The target is carcinoembryonic antigen-related cell adhesion molecule 16-like, from Laurasiatheria: MSIVPVPTKPMEGQDVTLTVQGYPRDLLVYAWYRGPASEPNRLLSQLPSGSWIAGPAHTGREAGFANCSLLVQKLNLTDAGRYTLKTVTLQGKTETLELELQVARKCAEGVGGQLVPHRAS

The starting binder is a 121-residue nanobody: EVQLLESGGGLVQPGGSLRLSCAASGFTKKDELESWVRQAPGKGPEWVSGIIWGDGDEYYADSVKGRFTISRDNSKNTLYLQMNSLRAEDTAVYYCARQIDLFSDDFRYYRGQGTLVTVSS

The site is mostly a face of beta strands and their connecting loops. It offers the target's hydrophobic L28, V29, L47, I53, V88 and L90, alongside polar S49 and S51 and charged E39, R42 and K86. The nanobody meets it with all three CDR loops and part of its framework. Residues are numbered sequentially along each chain, not by an antibody scheme.

Every structure and binding outcome here is a prediction, with no experimental measurement behind it.

## Trial 1: CDR1 and CDR3

What do L33G in CDR1 and L102Y, F103L and D106L in CDR3 do to the starting design?

Result: The variant ranks worse, and the start remains the running best. No reliable pose emerges. Glycine removes the side chain that lay against target L28, and leucine replaces the ring against target R42 and I53, so lost packing is a plausible cause.

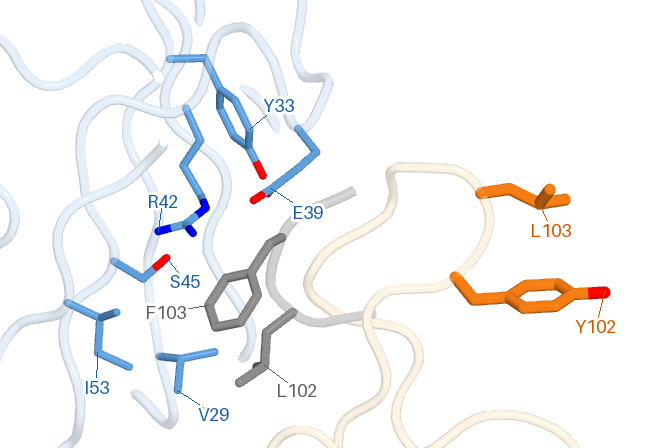
F103L and L102Y, overlaid on the earlier pose near target V29, R42 and I53, with old side chains gray, new ones orange and target residues blue. Dashes in these pictures mark polar contacts in a single prediction; some don't hold up in repeat predictions, and the text doesn't count them.

## Trial 2: A ring and two amides

How do L33Y, Y59Q in CDR2 and D105N fare?

Result: They are predicted to be neutral and are not kept. Binder position 33 trades target L28 for L47 and P48. Glutamine 59 hydrogen-bonds to target S49 but gives up L47 and S51, while asparagine 105 adds a bond to the target's A37 backbone. Gains and losses may cancel.

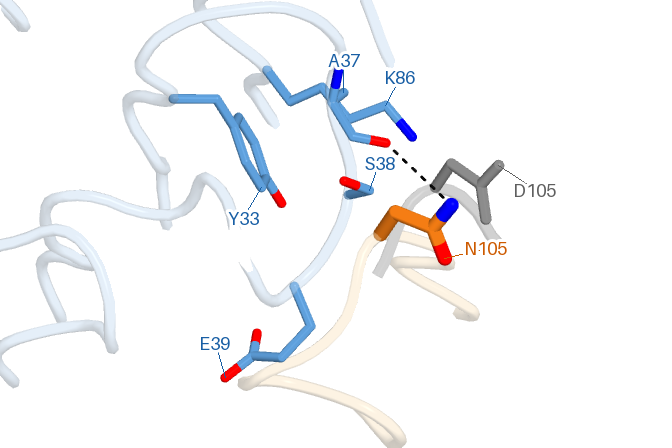
D105N beside target A37, S38 and K86.

## Trial 3: Across all three loops

What happens with L33W, Y59F, Q99L and D106G?

Result: Predicted affinity holds about level, so the start stays. In CDR3, leucine 99 settles against target L28, V29 and V88, a patch glutamine hardly reached. Meanwhile tryptophan 33 exchanges target L28 for L47, and phenylalanine 59, lacking tyrosine's hydroxyl, loses target S49.

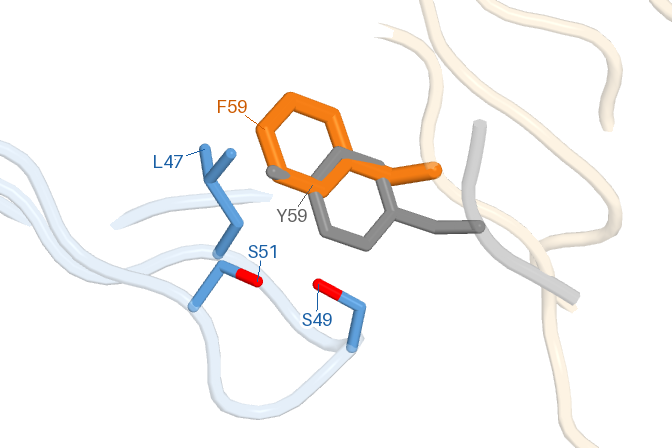
Y59F with target L47, S49 and S51.

## Trial 4: Proline at 107

Do Y59T, D105F and F107P help or hurt?

Result: The set is computed to be unfavorable and is dropped. Its placement is uncertain, but it removes the rings that covered target L47, S49 and S51 from position 59, and target K86 and V88 from 107. Proline may also distort CDR3.

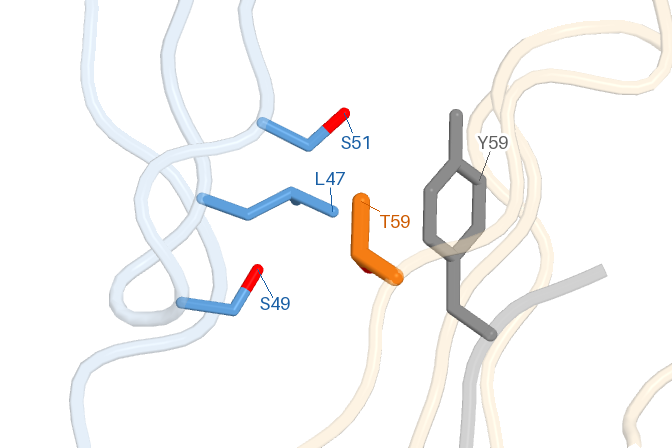
Y59T near target L47, S49 and S51.

## Trial 5: Proline at 103

What about Y59N, Q99L, F103P and D105Y?

Result: This variant ranks about the same as the start, which stays in place. Asparagine 59 hydrogen-bonds to target S49 and S51, leucine 99 meets target L28 and V88, and position 103 leaves target R42 and I53 for E39. Tyrosine 105 retains the bond to target K86, which uses the binder's backbone.

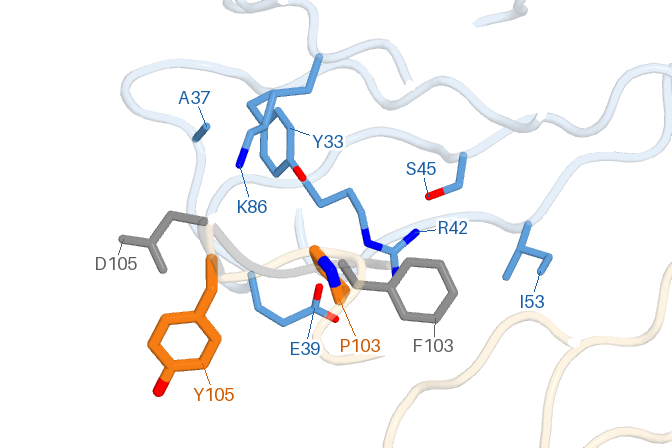
F103P and D105Y among target E39, R42, I53 and K86.

## Trial 6: Proline at 33

Where do L33P, S35V, Y59H and F103Y leave the design?

Result: Predicted affinity falls, and the swaps are discarded. The old residues at 33, 59 and 103 lay against target L28, L47 and I53, respectively, while serine 35 only grazed L28. With no dependable pose for the variant, contacts cannot identify the cause.

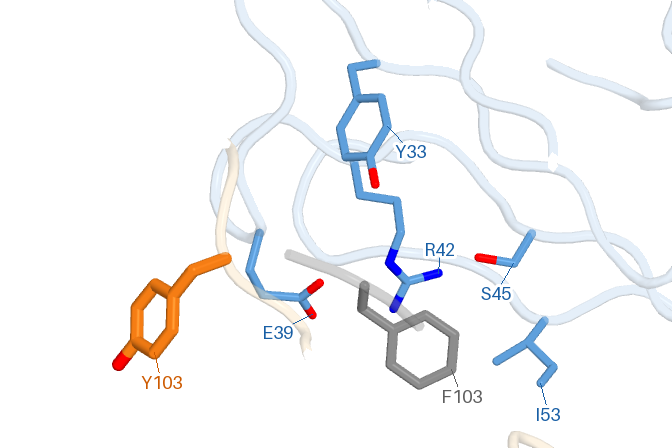
F103Y, superimposed on the earlier pose, near target E39, R42 and I53.

## Trial 7: Larger side chains in CDR3

What comes of D101M, L102F and F107W?

Result: Predicted affinity rises sharply, making this the running best. Tryptophan 107 keeps phenylalanine's contacts with target K86 and V88 and extends to V29, A31 and T87. Its broader ring system seems well suited to this strand surface. Position 102 moves from target V29 to E39 and R42, while methionine 101 brushes target V29, Y33 and S45, where aspartate made no lasting contact. Tryptophan offers the clearest explanation, but the three swaps share the credit.

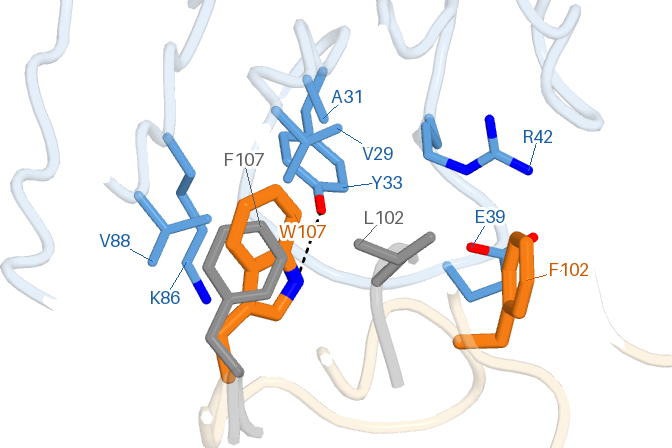
F107W and L102F with target V29, A31, E39, R42, K86 and V88.

## Trial 8: Positions 33, 101 and 109

How does the new running best respond to L33Y, M101S and Y109V?

Result: The combination is predicted to be strongly deleterious and is rejected. The binder's Y109, in CDR3, lay against target L28, L90, Q91 and G92 and hydrogen-bonded to the L90 backbone. Valine is shorter and has no hydroxyl, which may matter, though the variant cannot be placed reliably.

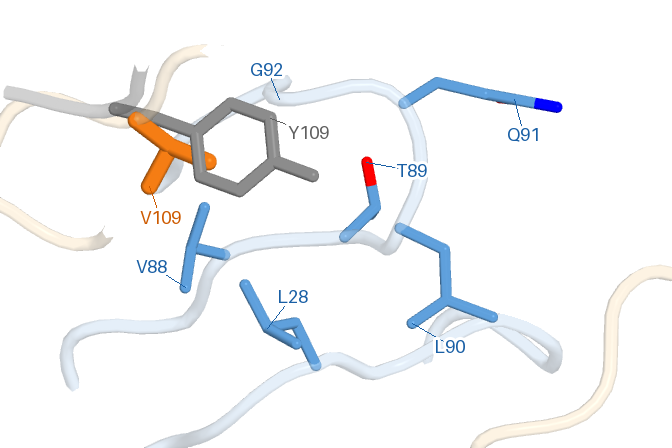
Y109V beside target L28, L90, Q91 and G92.

## Trial 9: Aspartate at 101

What is the effect of K29Y, M101D and D105S?

Result: The variant ranks worse and is set aside. Binder position 29 stays off the target, and serine 105 makes a backbone bond to target K86. Restoring aspartate at 101 removes methionine's light contacts. A charge near hydrophobic target V29 could be costly, but that swap is not isolated.

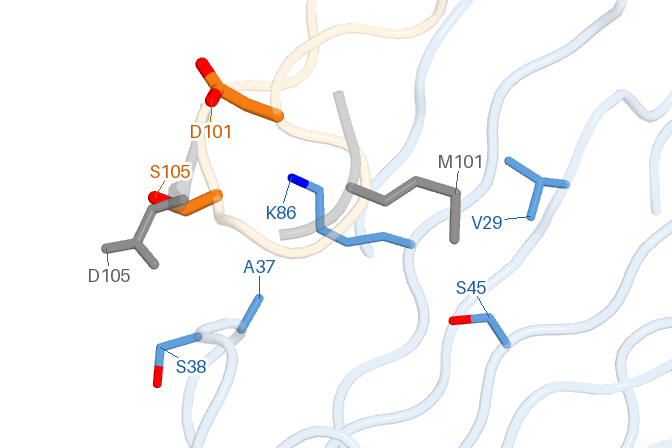
D105S and M101D near target V29, A37, S45 and K86.

## Trial 10: Two rings and a threonine

What follows from L33Y, F102W and Y109T?

Result: Predicted affinity decreases steeply, so the running best stands. Threonine 109 holds none of tyrosine's contacts, the binder shifts, and framework V37 and P45 lose target L90. Tyrosine 33 reaches target P48 and tryptophan 102 finds target V29, apparently without compensating.

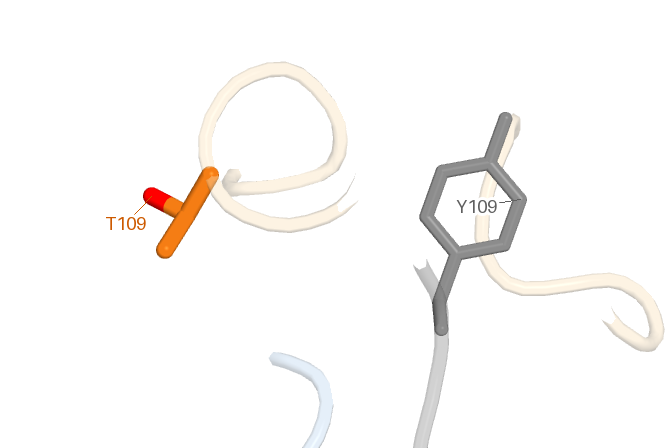
Y109T, with the old binder overlaid on the new pose and no target residue near enough to draw.

## Trial 11: CDR2 and position 107

How do I52L, Y59G and W107F compare with the running best?

Result: They rank far worse and are not kept. Phenylalanine 107 retreats to target K86 and V88, giving up V29, A31 and T87. Glycine 59 loses target L47 and S51, although leucine 52 picks up L47. Either loss of aromatic surface could contribute.

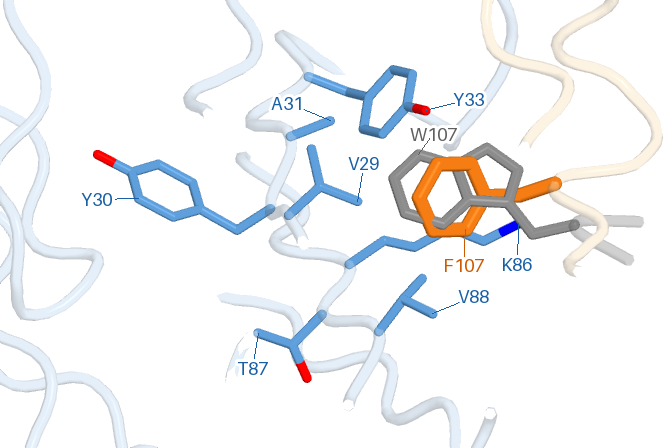
W107F against target V29, A31, K86, T87 and V88.

## Trial 12: Three CDR3 rings

What do F102R, F103M and Y109V change?

Result: This set is computed to be highly unfavorable and is dropped. Arginine 102 touches target E39, as phenylalanine did, but shows no salt bridge, and methionine 103 loses hold of the target. Valine 109 reaches target L28, V88 and G92 but lacks tyrosine's contacts with L90 and Q91, including the hydrogen bond.

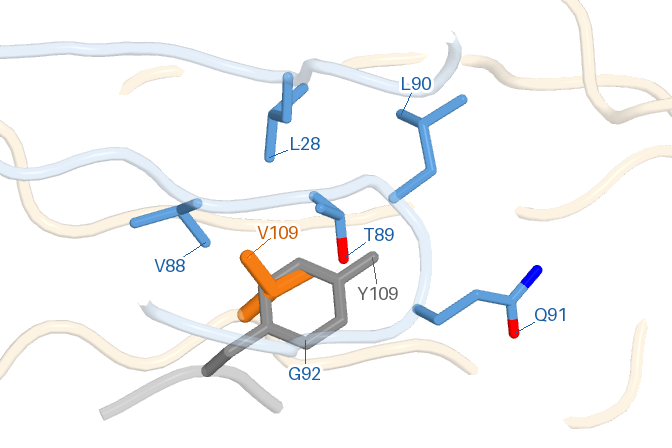
Y109V among target L28, V88, L90 and G92.

## Trial 13: Histidine at 109

And if F102R comes with F103Y and Y109H?

Result: Predicted affinity falls, leaving the running best unchanged. Arginine 102 again meets target E39, and tyrosine 103 finds no stable partner. Histidine 109 retains only target G92, suggesting that a smaller, more polar ring cannot cover this loop as tyrosine does.

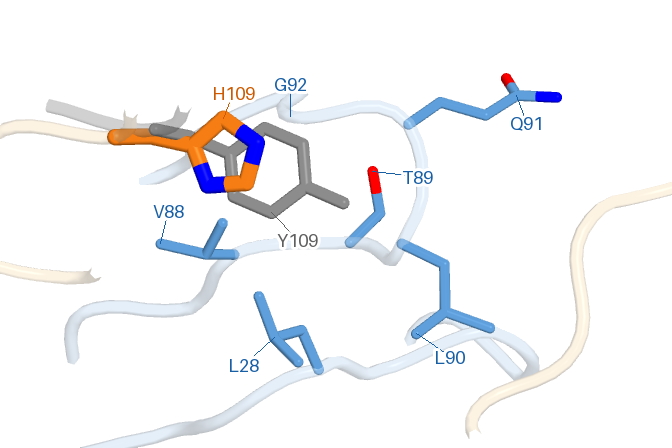
Y109H near target L28, L90, Q91 and G92.

## Trial 14: Leucines and serines

What do I52L, Q99L, I100S and D105S do together?

Result: They are predicted to be beneficial, and all four enter the running best. Where glutamine 99 met only target V88, leucine also covers L28 and V29, matching a nonpolar side chain to a nonpolar patch. Position 52 loosens against target I53, and contacts at 100 and 105 are unchanged. Q99L also appeared in two neutral sets, so its value may depend on the residues around it.

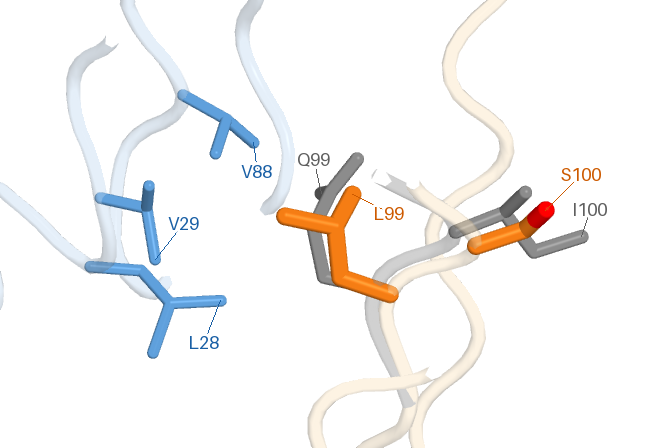
Q99L and I100S with target L28, V29 and V88.

## Trial 15: Polar residues at 33 and 52

How does the design take L33D, L52N, Y59F and S104G?

Result: It ranks far worse, and none of the swaps is retained. There is no trustworthy pose to inspect. One suspect is aspartate 33, which puts a charge where leucine lay against target L28 and L47. Asparagine 52 likewise brings polarity to a position that skimmed target I53.

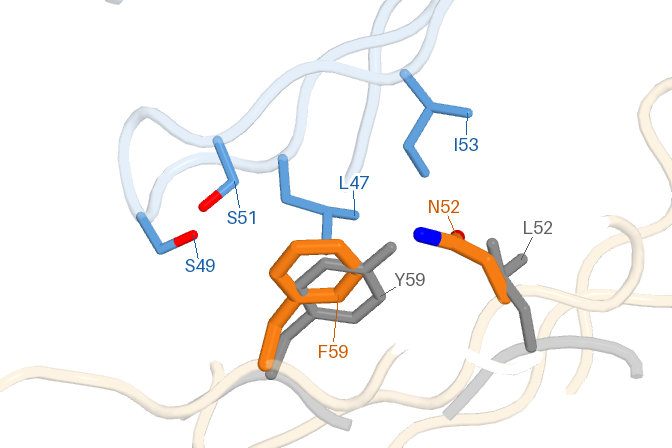
Y59F and L52N beside target L47, S49, S51 and I53.

## Trial 16: Positions 53, 105 and 106

Which way do W53V, S105G and D106N move the prediction?

Result: Predicted affinity increases, and this becomes the running best. Glycine 105 forms a backbone hydrogen bond to target K86, which serine only brushed, perhaps helped by a more flexible loop. Binder position 53 stays off the target and 106 remains marginal, so contacts do not reveal their contribution.

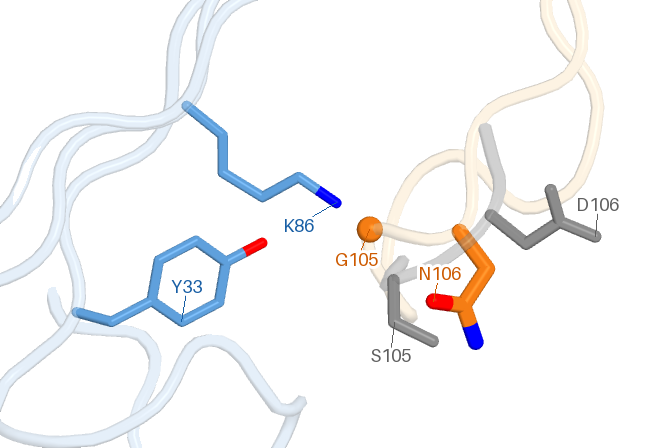
S105G and D106N near target Y33 and K86, with the old binder overlaid on the new pose.

## Trial 17: Positions 103, 107 and 109

What happens with F103R, W107G and Y109V?

Result: The swaps are predicted to be strongly deleterious and are discarded. Glycine 107 abandons tryptophan's whole footprint, and valine 109 keeps only target G92. Arginine 103 leaves target I53 and makes a backbone bond to target R42, but also brings like charges together.

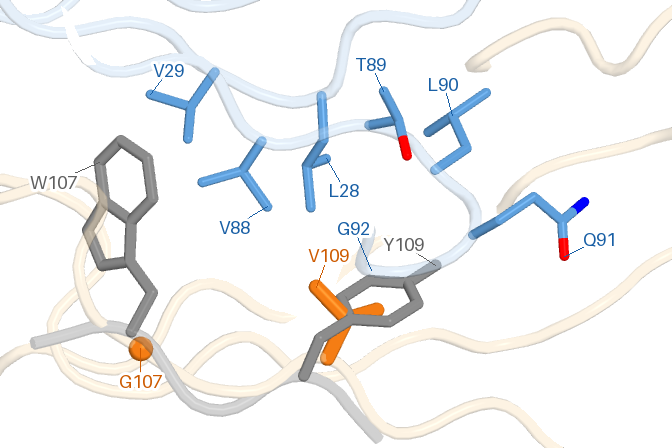
Y109V and W107G with target L28, V29, V88, L90 and G92.

## What this target wants

The overall best comes from trial 16 and ranks far better than the start, with moderate confidence in its predicted interface. It carries I52L, W53V, Q99L, I100S, D101M, L102F, D105G, D106N and F107W: EVQLLESGGGLVQPGGSLRLSCAASGFTKKDELESWVRQAPGKGPEWVSGILVGDGDEYYADSVKGRFTISRDNSKNTLYLQMNSLRAEDTAVYYCARLSMFFSGNWRYYRGQGTLVTVSS

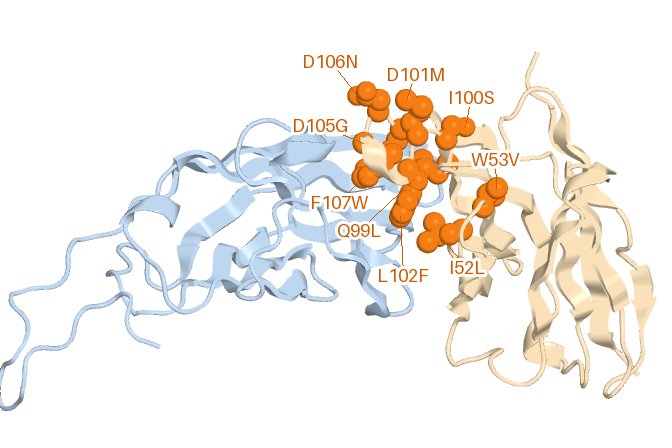
The final complex, with the target pale blue, the binder pale orange and side chains that differ from the start as orange spheres.

Because swaps always came in groups, preferences at single positions are inferences. The predictions chiefly favor two large aromatics in CDR3: tryptophan at 107, spread over target V29 to A31 and K86 to V88, and tyrosine at 109, lying along the target's L90 to G92 and bonding to the L90 backbone.

Around them, the favored side chains are largely hydrophobic. Binder L33 and L99 share target L28, binder F102 and F103 meet target I53, and binder Y59 covers target L47 and S51. Framework V37, P45 and W47 gather around target L90. At 105, the backbone supplies the bond to target K86, and glycine suffices.

The predictions disfavor sets that shrink 107 or replace tyrosine 109, and those with glycine, proline or aspartate at 33, glycine at 59, aspartate at 101, or arginine at 102 or 103. They favor broad nonpolar coverage of this face, with hydrogen bonds that accompany the packing rather than replace it.